# Designing a minibinder for a ribbon-helix-helix protein

The target was a ribbon-helix-helix domain-containing protein from Alphaproteobacteria.

Target sequence: MGVAELIKRSVTLRGHRTSVALEAAFWAALDEWAVRRGVPVAQLILDADLKRGSQGLASTLRVELLAAARRGELSPHKP

Starting binder sequence: SAEKRQEIFKKFLELFNEFIRMRQAVASILAKGEDGSPAARARIKKLRERMDEAEKKFRKLQKEMDALEAAEEEEEQ

Predicted complex (target, then binder):
Amino acid sequence: MGVAELIKRSVTLRGHRTSVALEAAFWAALDEWAVRRGVPVAQLILDADLKRGSQGLASTLRVELLAAARRGELSPHKP
Amino acid sequence: SAEKRQEIFKKFLELFNEFIRMRQAVASILAKGEDGSPAARARIKKLRERMDEAEKKFRKLQKEMDALEAAEEEEEQ
Repeated sequence: MGVAELIKRSVTLRGHRTSVALEAAFWAALDEWAVRRGVPVAQLILDADLKRGSQGLASTLRVELLAAARRGELSPHKP
Repeated sequence: SAEKRQEIFKKFLELFNEFIRMRQAVASILAKGEDGSPAARARIKKLRERMDEAEKKFRKLQKEMDALEAAEEEEEQ
């Protein structure tokens, strides 16, 4: 029922605490991708933050996850 | 609104998972080594076309979500 609800995780980016809100399925995908890449999730979030320009951070992360999926780096995630 | 956000997210998740399943189907054909047959090539092409269409829909939904997230940030001020 609450699969669409946003889950916030706090992460430190360049010395500042930032709250990132994503749905559980996208957090699971990001966690899987981090394992695949051999880096912490915080590093993937930092990379997205650095490249996003004026886009929202959550928006950038979802697009990055789709690109990872296109490369075959992700499995389907349940809601 | 929370209801609108839920509707967009359900579509996000459906497209995201459909995209991954189509990618896995392409990988399965390639792993069997059948990618040279006309039938396999046609199937891969169809799957890739469907993946491109799903990506377009995903990006449109992302723009809708961006607008909702921006509006929610303004309301929190």

All structures and binding effects described here were computed, and would need confirmation by experiment.

## The first helix

The first variant, with threonine in place of the binder's Leu13, was predicted to bind far more strongly than the starting design, and it became the running best. Leucine had packed against the target's Ala25 and Pro79, whereas the smaller, more polar threonine only grazed Glu5, Glu23 and Ala25. The binder's Phe16 gained contact with target Ala25, but its Asn17 lost a hydrogen bond to the backbone of target His77. These contacts did not explain so large a gain.

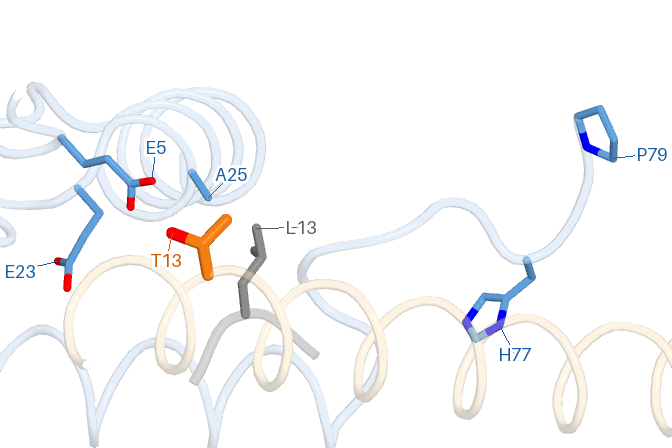
Threonine in place of Leu13, with the old side chain gray, the new one orange, and target Glu5, Glu23, Ala25, His77 and Pro79 blue. Each close-up shows one of several predicted models, with close polar atoms joined by dashes; the description keeps to bonds found in a majority of the models.

A variant with tryptophan in place of Phe19 was compared with the running best, and its predicted binding was far worse. The binder's phenylalanine had rested on target Leu66, Ala69 and Arg70. The variant could not be placed reliably on the target, so the idea that the larger ring overcrowded this patch remained an inference.

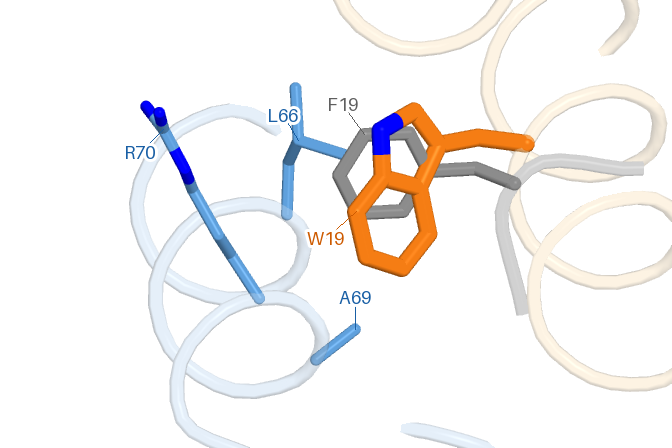
Tryptophan in place of Phe19, beside target Leu66, Ala69 and Arg70.

The computed effect of tyrosine in place of Phe12 was neutral, and the phenylalanine stayed. The new ring kept the packing against target Phe26 and Arg62 and also reached Glu23. The site apparently had room for a hydroxyl group but did not reward it.

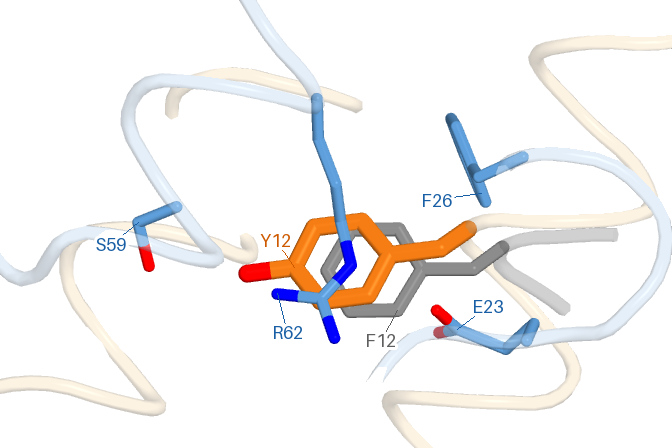
Tyrosine in place of Phe12, beside target Glu23, Phe26, Ser59 and Arg62.

Tryptophan in place of Phe16, together with glutamate in place of Asp52, was predicted to disfavor binding strongly. The binder's Phe16 had lain among target Ala25, Phe26, Ala29, Leu65, Leu66 and Leu74, while Asp52, on its second helix, had formed a salt bridge with target Arg70. Both replacements enlarged a side chain, but no dependable complex emerged and neither could be blamed individually.

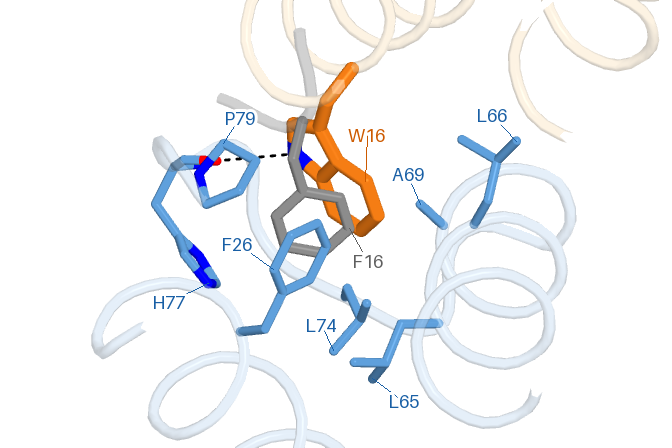
Tryptophan in place of Phe16, beside target Phe26, Leu65, Leu66, Ala69, Leu74, His77 and Pro79.

## The far end of the first helix

With asparagine in place of Ala31, the binder was expected to bind about as strongly as the running best, which was retained. Neither side chain made steady contact with the target, so the added amide had no evident partner.

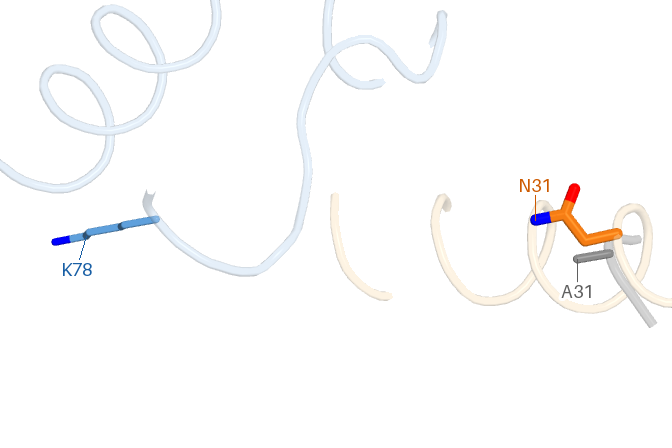
Asparagine in place of Ala31, shown with target Lys78.

The next variant had valine in place of Ile20 and histidine in place of Gln24. Its predicted binding was better, and both replacements were carried forward. Isoleucine had only brushed target Ala69 and Ser75, while the shorter valine packed against Ser75 and Pro76. Histidine turned a marginal contact with the same proline into steady packing, a role suited to a flat ring. The binder's Arg23 also settled against target Arg70 and Gly72. A closer fit to this loop may have explained the gain, although the two contributions were not separated.

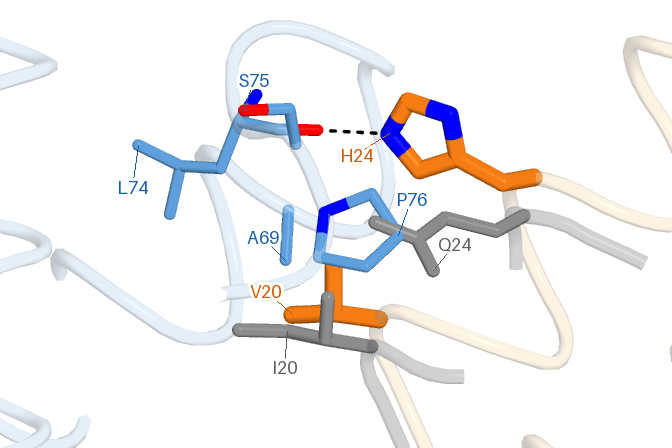
Valine in place of Ile20 and histidine in place of Gln24, beside target Ala69, Leu74, Ser75 and Pro76.

The modelled effect of isoleucine in place of Arg23, with phenylalanine in place of Met51, was strongly negative. The binder's arginine had donated a hydrogen bond to the backbone of target Arg70, which an isoleucine side chain cannot do. Met51 had scarcely reached Arg70. Losing the bond was a plausible cause, but without a reliable model of the complex, a penalty from the new ring could not be excluded.

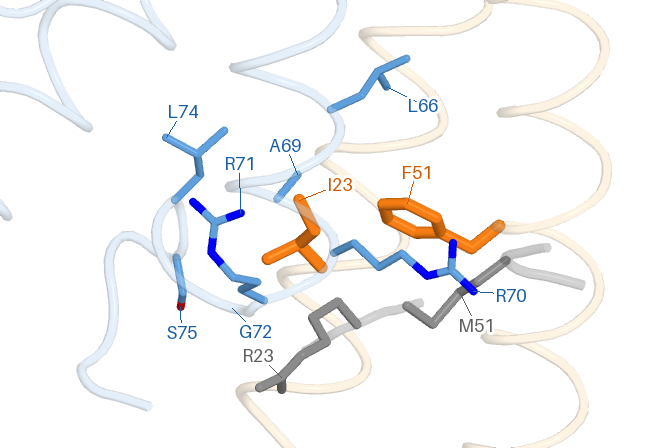
Isoleucine in place of Arg23 and phenylalanine in place of Met51, beside target Leu66, Ala69, Arg70, Arg71, Gly72, Leu74 and Ser75.

## The flanks of the interface

Arginine in place of Phe9, combined with leucine in place of Gln62, was predicted to favor binding, and this variant became the running best. Phenylalanine had simply packed against target Leu6 and Glu23. Arginine kept those contacts, formed a salt bridge with Glu23, and both packed against Ala4 and hydrogen-bonded to its backbone. On the second helix, leucine lay against target Arg62, whereas glutamine had touched Ser59. The binder's Thr13 also gained packing on target Val3 and Phe26. Charge pairing offered a likely explanation, though this variant alone could not establish it.

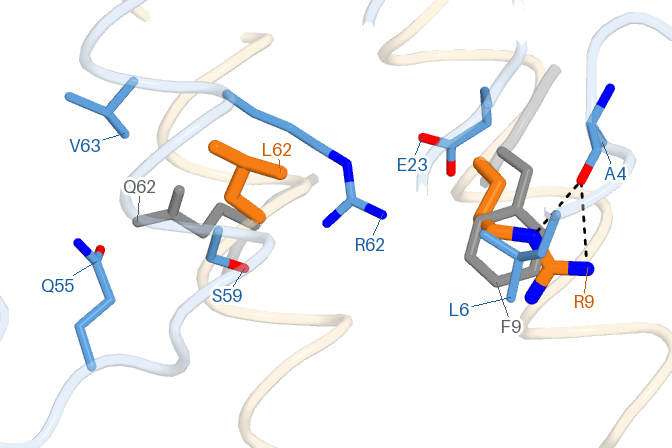
Arginine in place of Phe9 and leucine in place of Gln62, beside target Ala4, Leu6, Glu23, Gln55, Ser59, Arg62 and Val63.

A variant with lysine in place of Arg23 and glutamine in place of Ala27 was expected to bind about as strongly as the running best, and was not adopted. Lysine, another long, positively charged donor, preserved the hydrogen bond to the backbone of target Arg70 and the packing on Arg70 and Gly72. Glutamine just reached target Gly72, where alanine had made no steady contact.

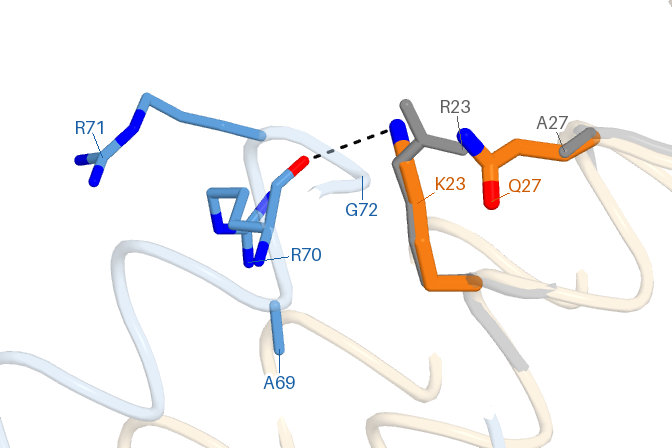
Lysine in place of Arg23 and glutamine in place of Ala27, beside target Ala69, Arg70, Arg71 and Gly72.

## The hydrophobic center and its neighbors

Valine in place of Phe12 and tryptophan in place of Phe16 were assessed together. Predicted binding was roughly equivalent, so the running best stood. Valine kept contact with target Phe26 but lost Glu23 and Arg62, while tryptophan retained all of Phe16's partners and added Ala69. Tryptophan could therefore fit here, despite the earlier loss when it was paired with Glu52. Either the smaller neighbor made room for it or the glutamate had been responsible for that loss.

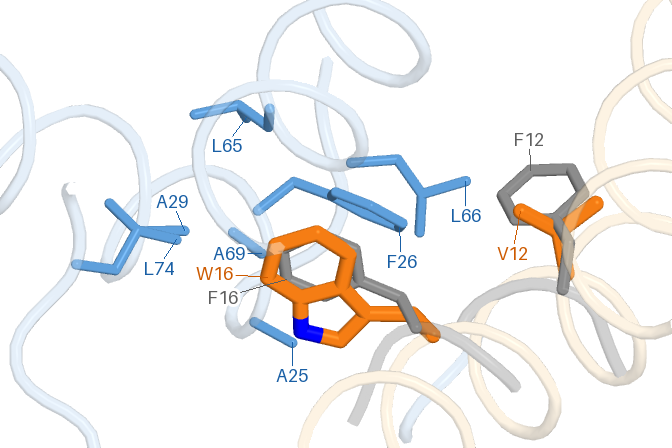
Valine in place of Phe12 and tryptophan in place of Phe16, beside target Ala25, Phe26, Ala29, Leu65, Leu66, Ala69 and Leu74.

The computed effect of valine in place of Phe19, with lysine in place of Arg23, was negative. Lysine again preserved arginine's contacts, but valine reached only target Leu66, giving up Ala69 and Arg70. The salt bridge between binder Arg9 and target Glu23 also disappeared. Since lysine had been tolerated before, valine was the likelier cause.

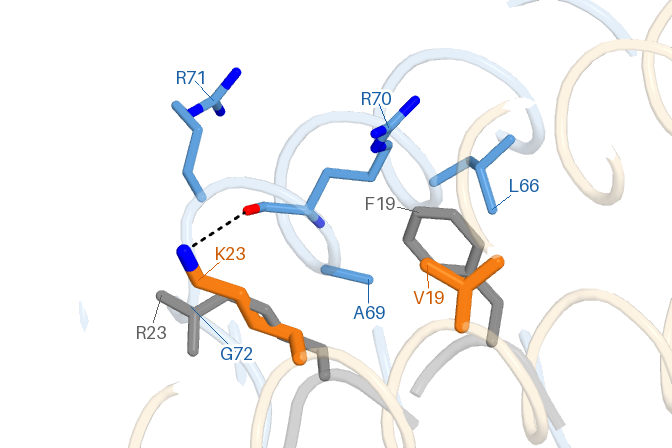
Valine in place of Phe19 and lysine in place of Arg23, beside target Leu66, Ala69, Arg70, Arg71 and Gly72.

Leucine in place of Phe12 had a neutral influence on predicted binding and was not kept. It made only glancing contact with target Phe26 and Arg62, where the ring had packed steadily. Together with the tyrosine and valine variants, this suggested that close packing at position 12 mattered little.

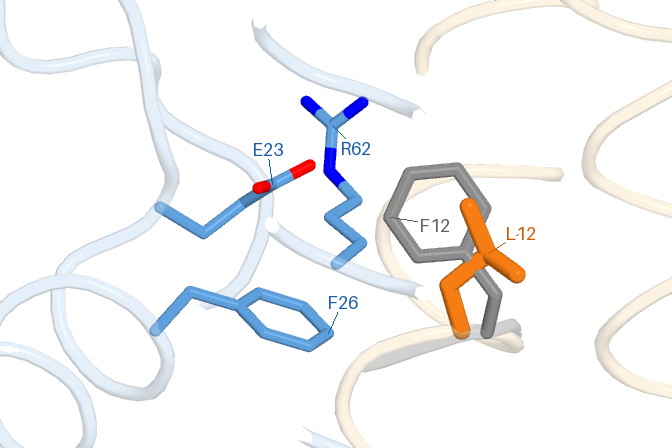
Leucine in place of Phe12, beside target Glu23, Phe26 and Arg62.

With isoleucine in place of Phe16 and leucine in place of Arg21, the binder was predicted to bind far less strongly than the running best. Isoleucine touched target Phe26 and Leu65 but lost Ala29, Leu66 and Leu74, and the binder's Arg9 lost its salt bridge. Leucine packed against target Pro76, which arginine had only skimmed. An underfilled hydrophobic pocket seemed the likeliest cause, although neither replacement was tested alone.

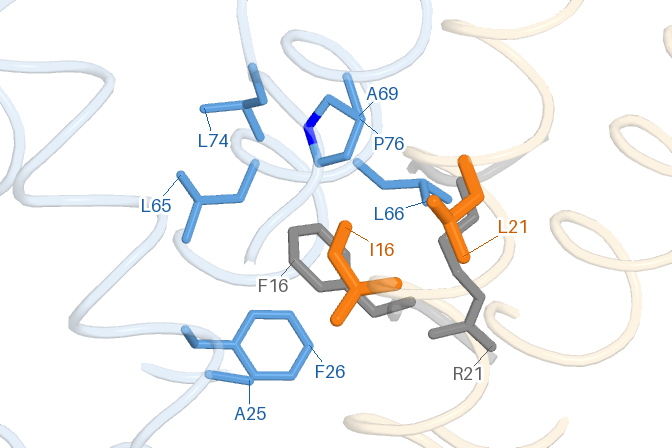
Isoleucine in place of Phe16 and leucine in place of Arg21, beside target Ala25, Phe26, Leu65, Leu66, Ala69, Leu74 and Pro76.

Valine in place of Phe19 was then compared with the running best on its own, and its predicted binding was worse. Again it touched only target Leu66, and again the binder's Arg9 lost its salt bridge. Valine was thus sufficient to cause a loss. It appeared too small for this patch, just as tryptophan may have been too large.

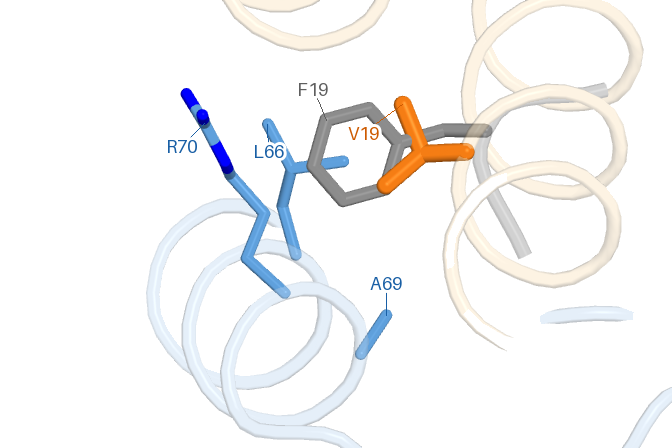
Valine in place of Phe19, beside target Leu66, Ala69 and Arg70.

The modelled effect of leucine in place of Phe12, with tyrosine in place of Arg23, was strongly negative. Leucine, neutral by itself, again made only light contact, which pointed to the tyrosine. Its ring still packed on target Arg70 and Gly72, but the hydrogen bond to the Arg70 backbone was gone. Across the variants at position 23, predicted binding held up only when a long, positive side chain supplied that bond.

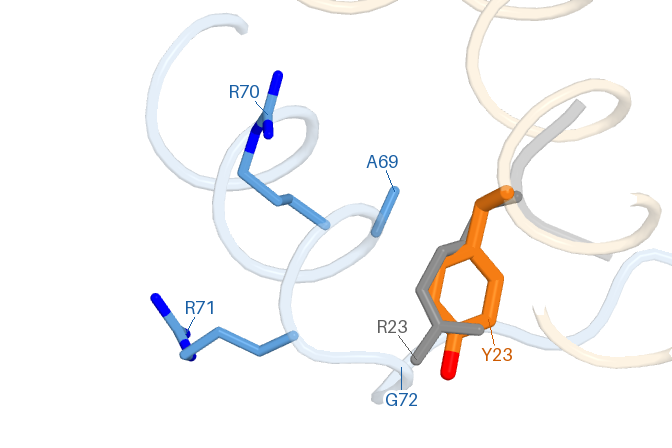
Tyrosine in place of Arg23, beside target Ala69, Arg70, Arg71 and Gly72.

Leucine in place of Arg9 was predicted to disfavor binding, so the arginine stayed. Leucine preserved the packing on target Ala4, Leu6 and Glu23 but could form neither the salt bridge nor the backbone hydrogen bond. This supported the inference that arginine's charged tip had contributed to the earlier gain.

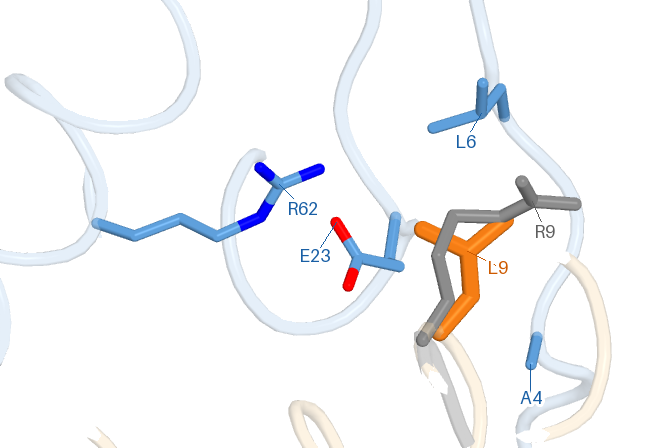
Leucine in place of Arg9, beside target Ala4, Leu6, Glu23 and Arg62.

## What the target wants from a binder

The best design overall carried Arg9, Thr13, Val20, His24 and Leu62. Its interface was modelled with confidence, and its predicted binding was far better than that of the starting design.

Final binder sequence: SAEKRQEIRKKFTELFNEFVRMRHAVASILAKGEDGSPAARARIKKLRERMDEAEKKFRKLLKEMDALEAAEEEEEQ

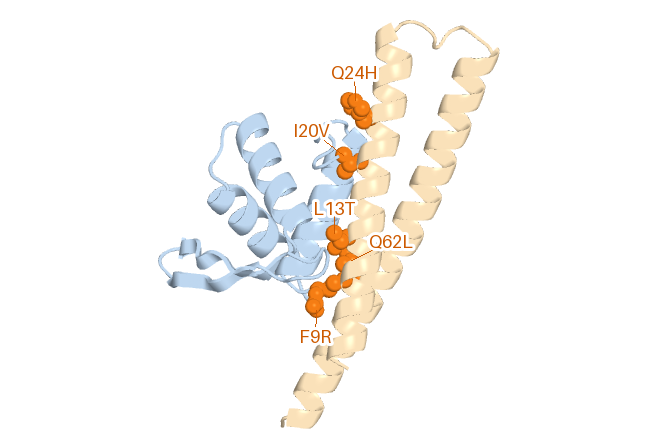
The final complex, with the target pale blue, the binder pale orange, and side chains that differ from the start as orange spheres.

The predictions favored an aromatic center: binder Phe16 among target Phe26, Ala29, Leu65, Leu66 and Leu74, and binder Phe19 across target Leu66, Ala69 and Arg70. On either side, they favored long, positive hydrogen-bond donors, with arginine at position 9 for target Glu23 and the Ala4 backbone, and arginine or lysine at position 23 for the Arg70 backbone. Threonine was strongly preferred to leucine at position 13, and Val20 with His24 suited the target's loop around Pro76, while position 12 was permissive.

On the binder's second helix, Asp52 and Glu55 paired with target Arg70, Phe58 and Leu62 added packing, and Asp66 hydrogen-bonded to target Ser59, though none was varied alone. The predictions argued against small branched side chains at positions 16 and 19, tryptophan at 19, and purely hydrophobic or aromatic substitutes for the donors at 9 and 23.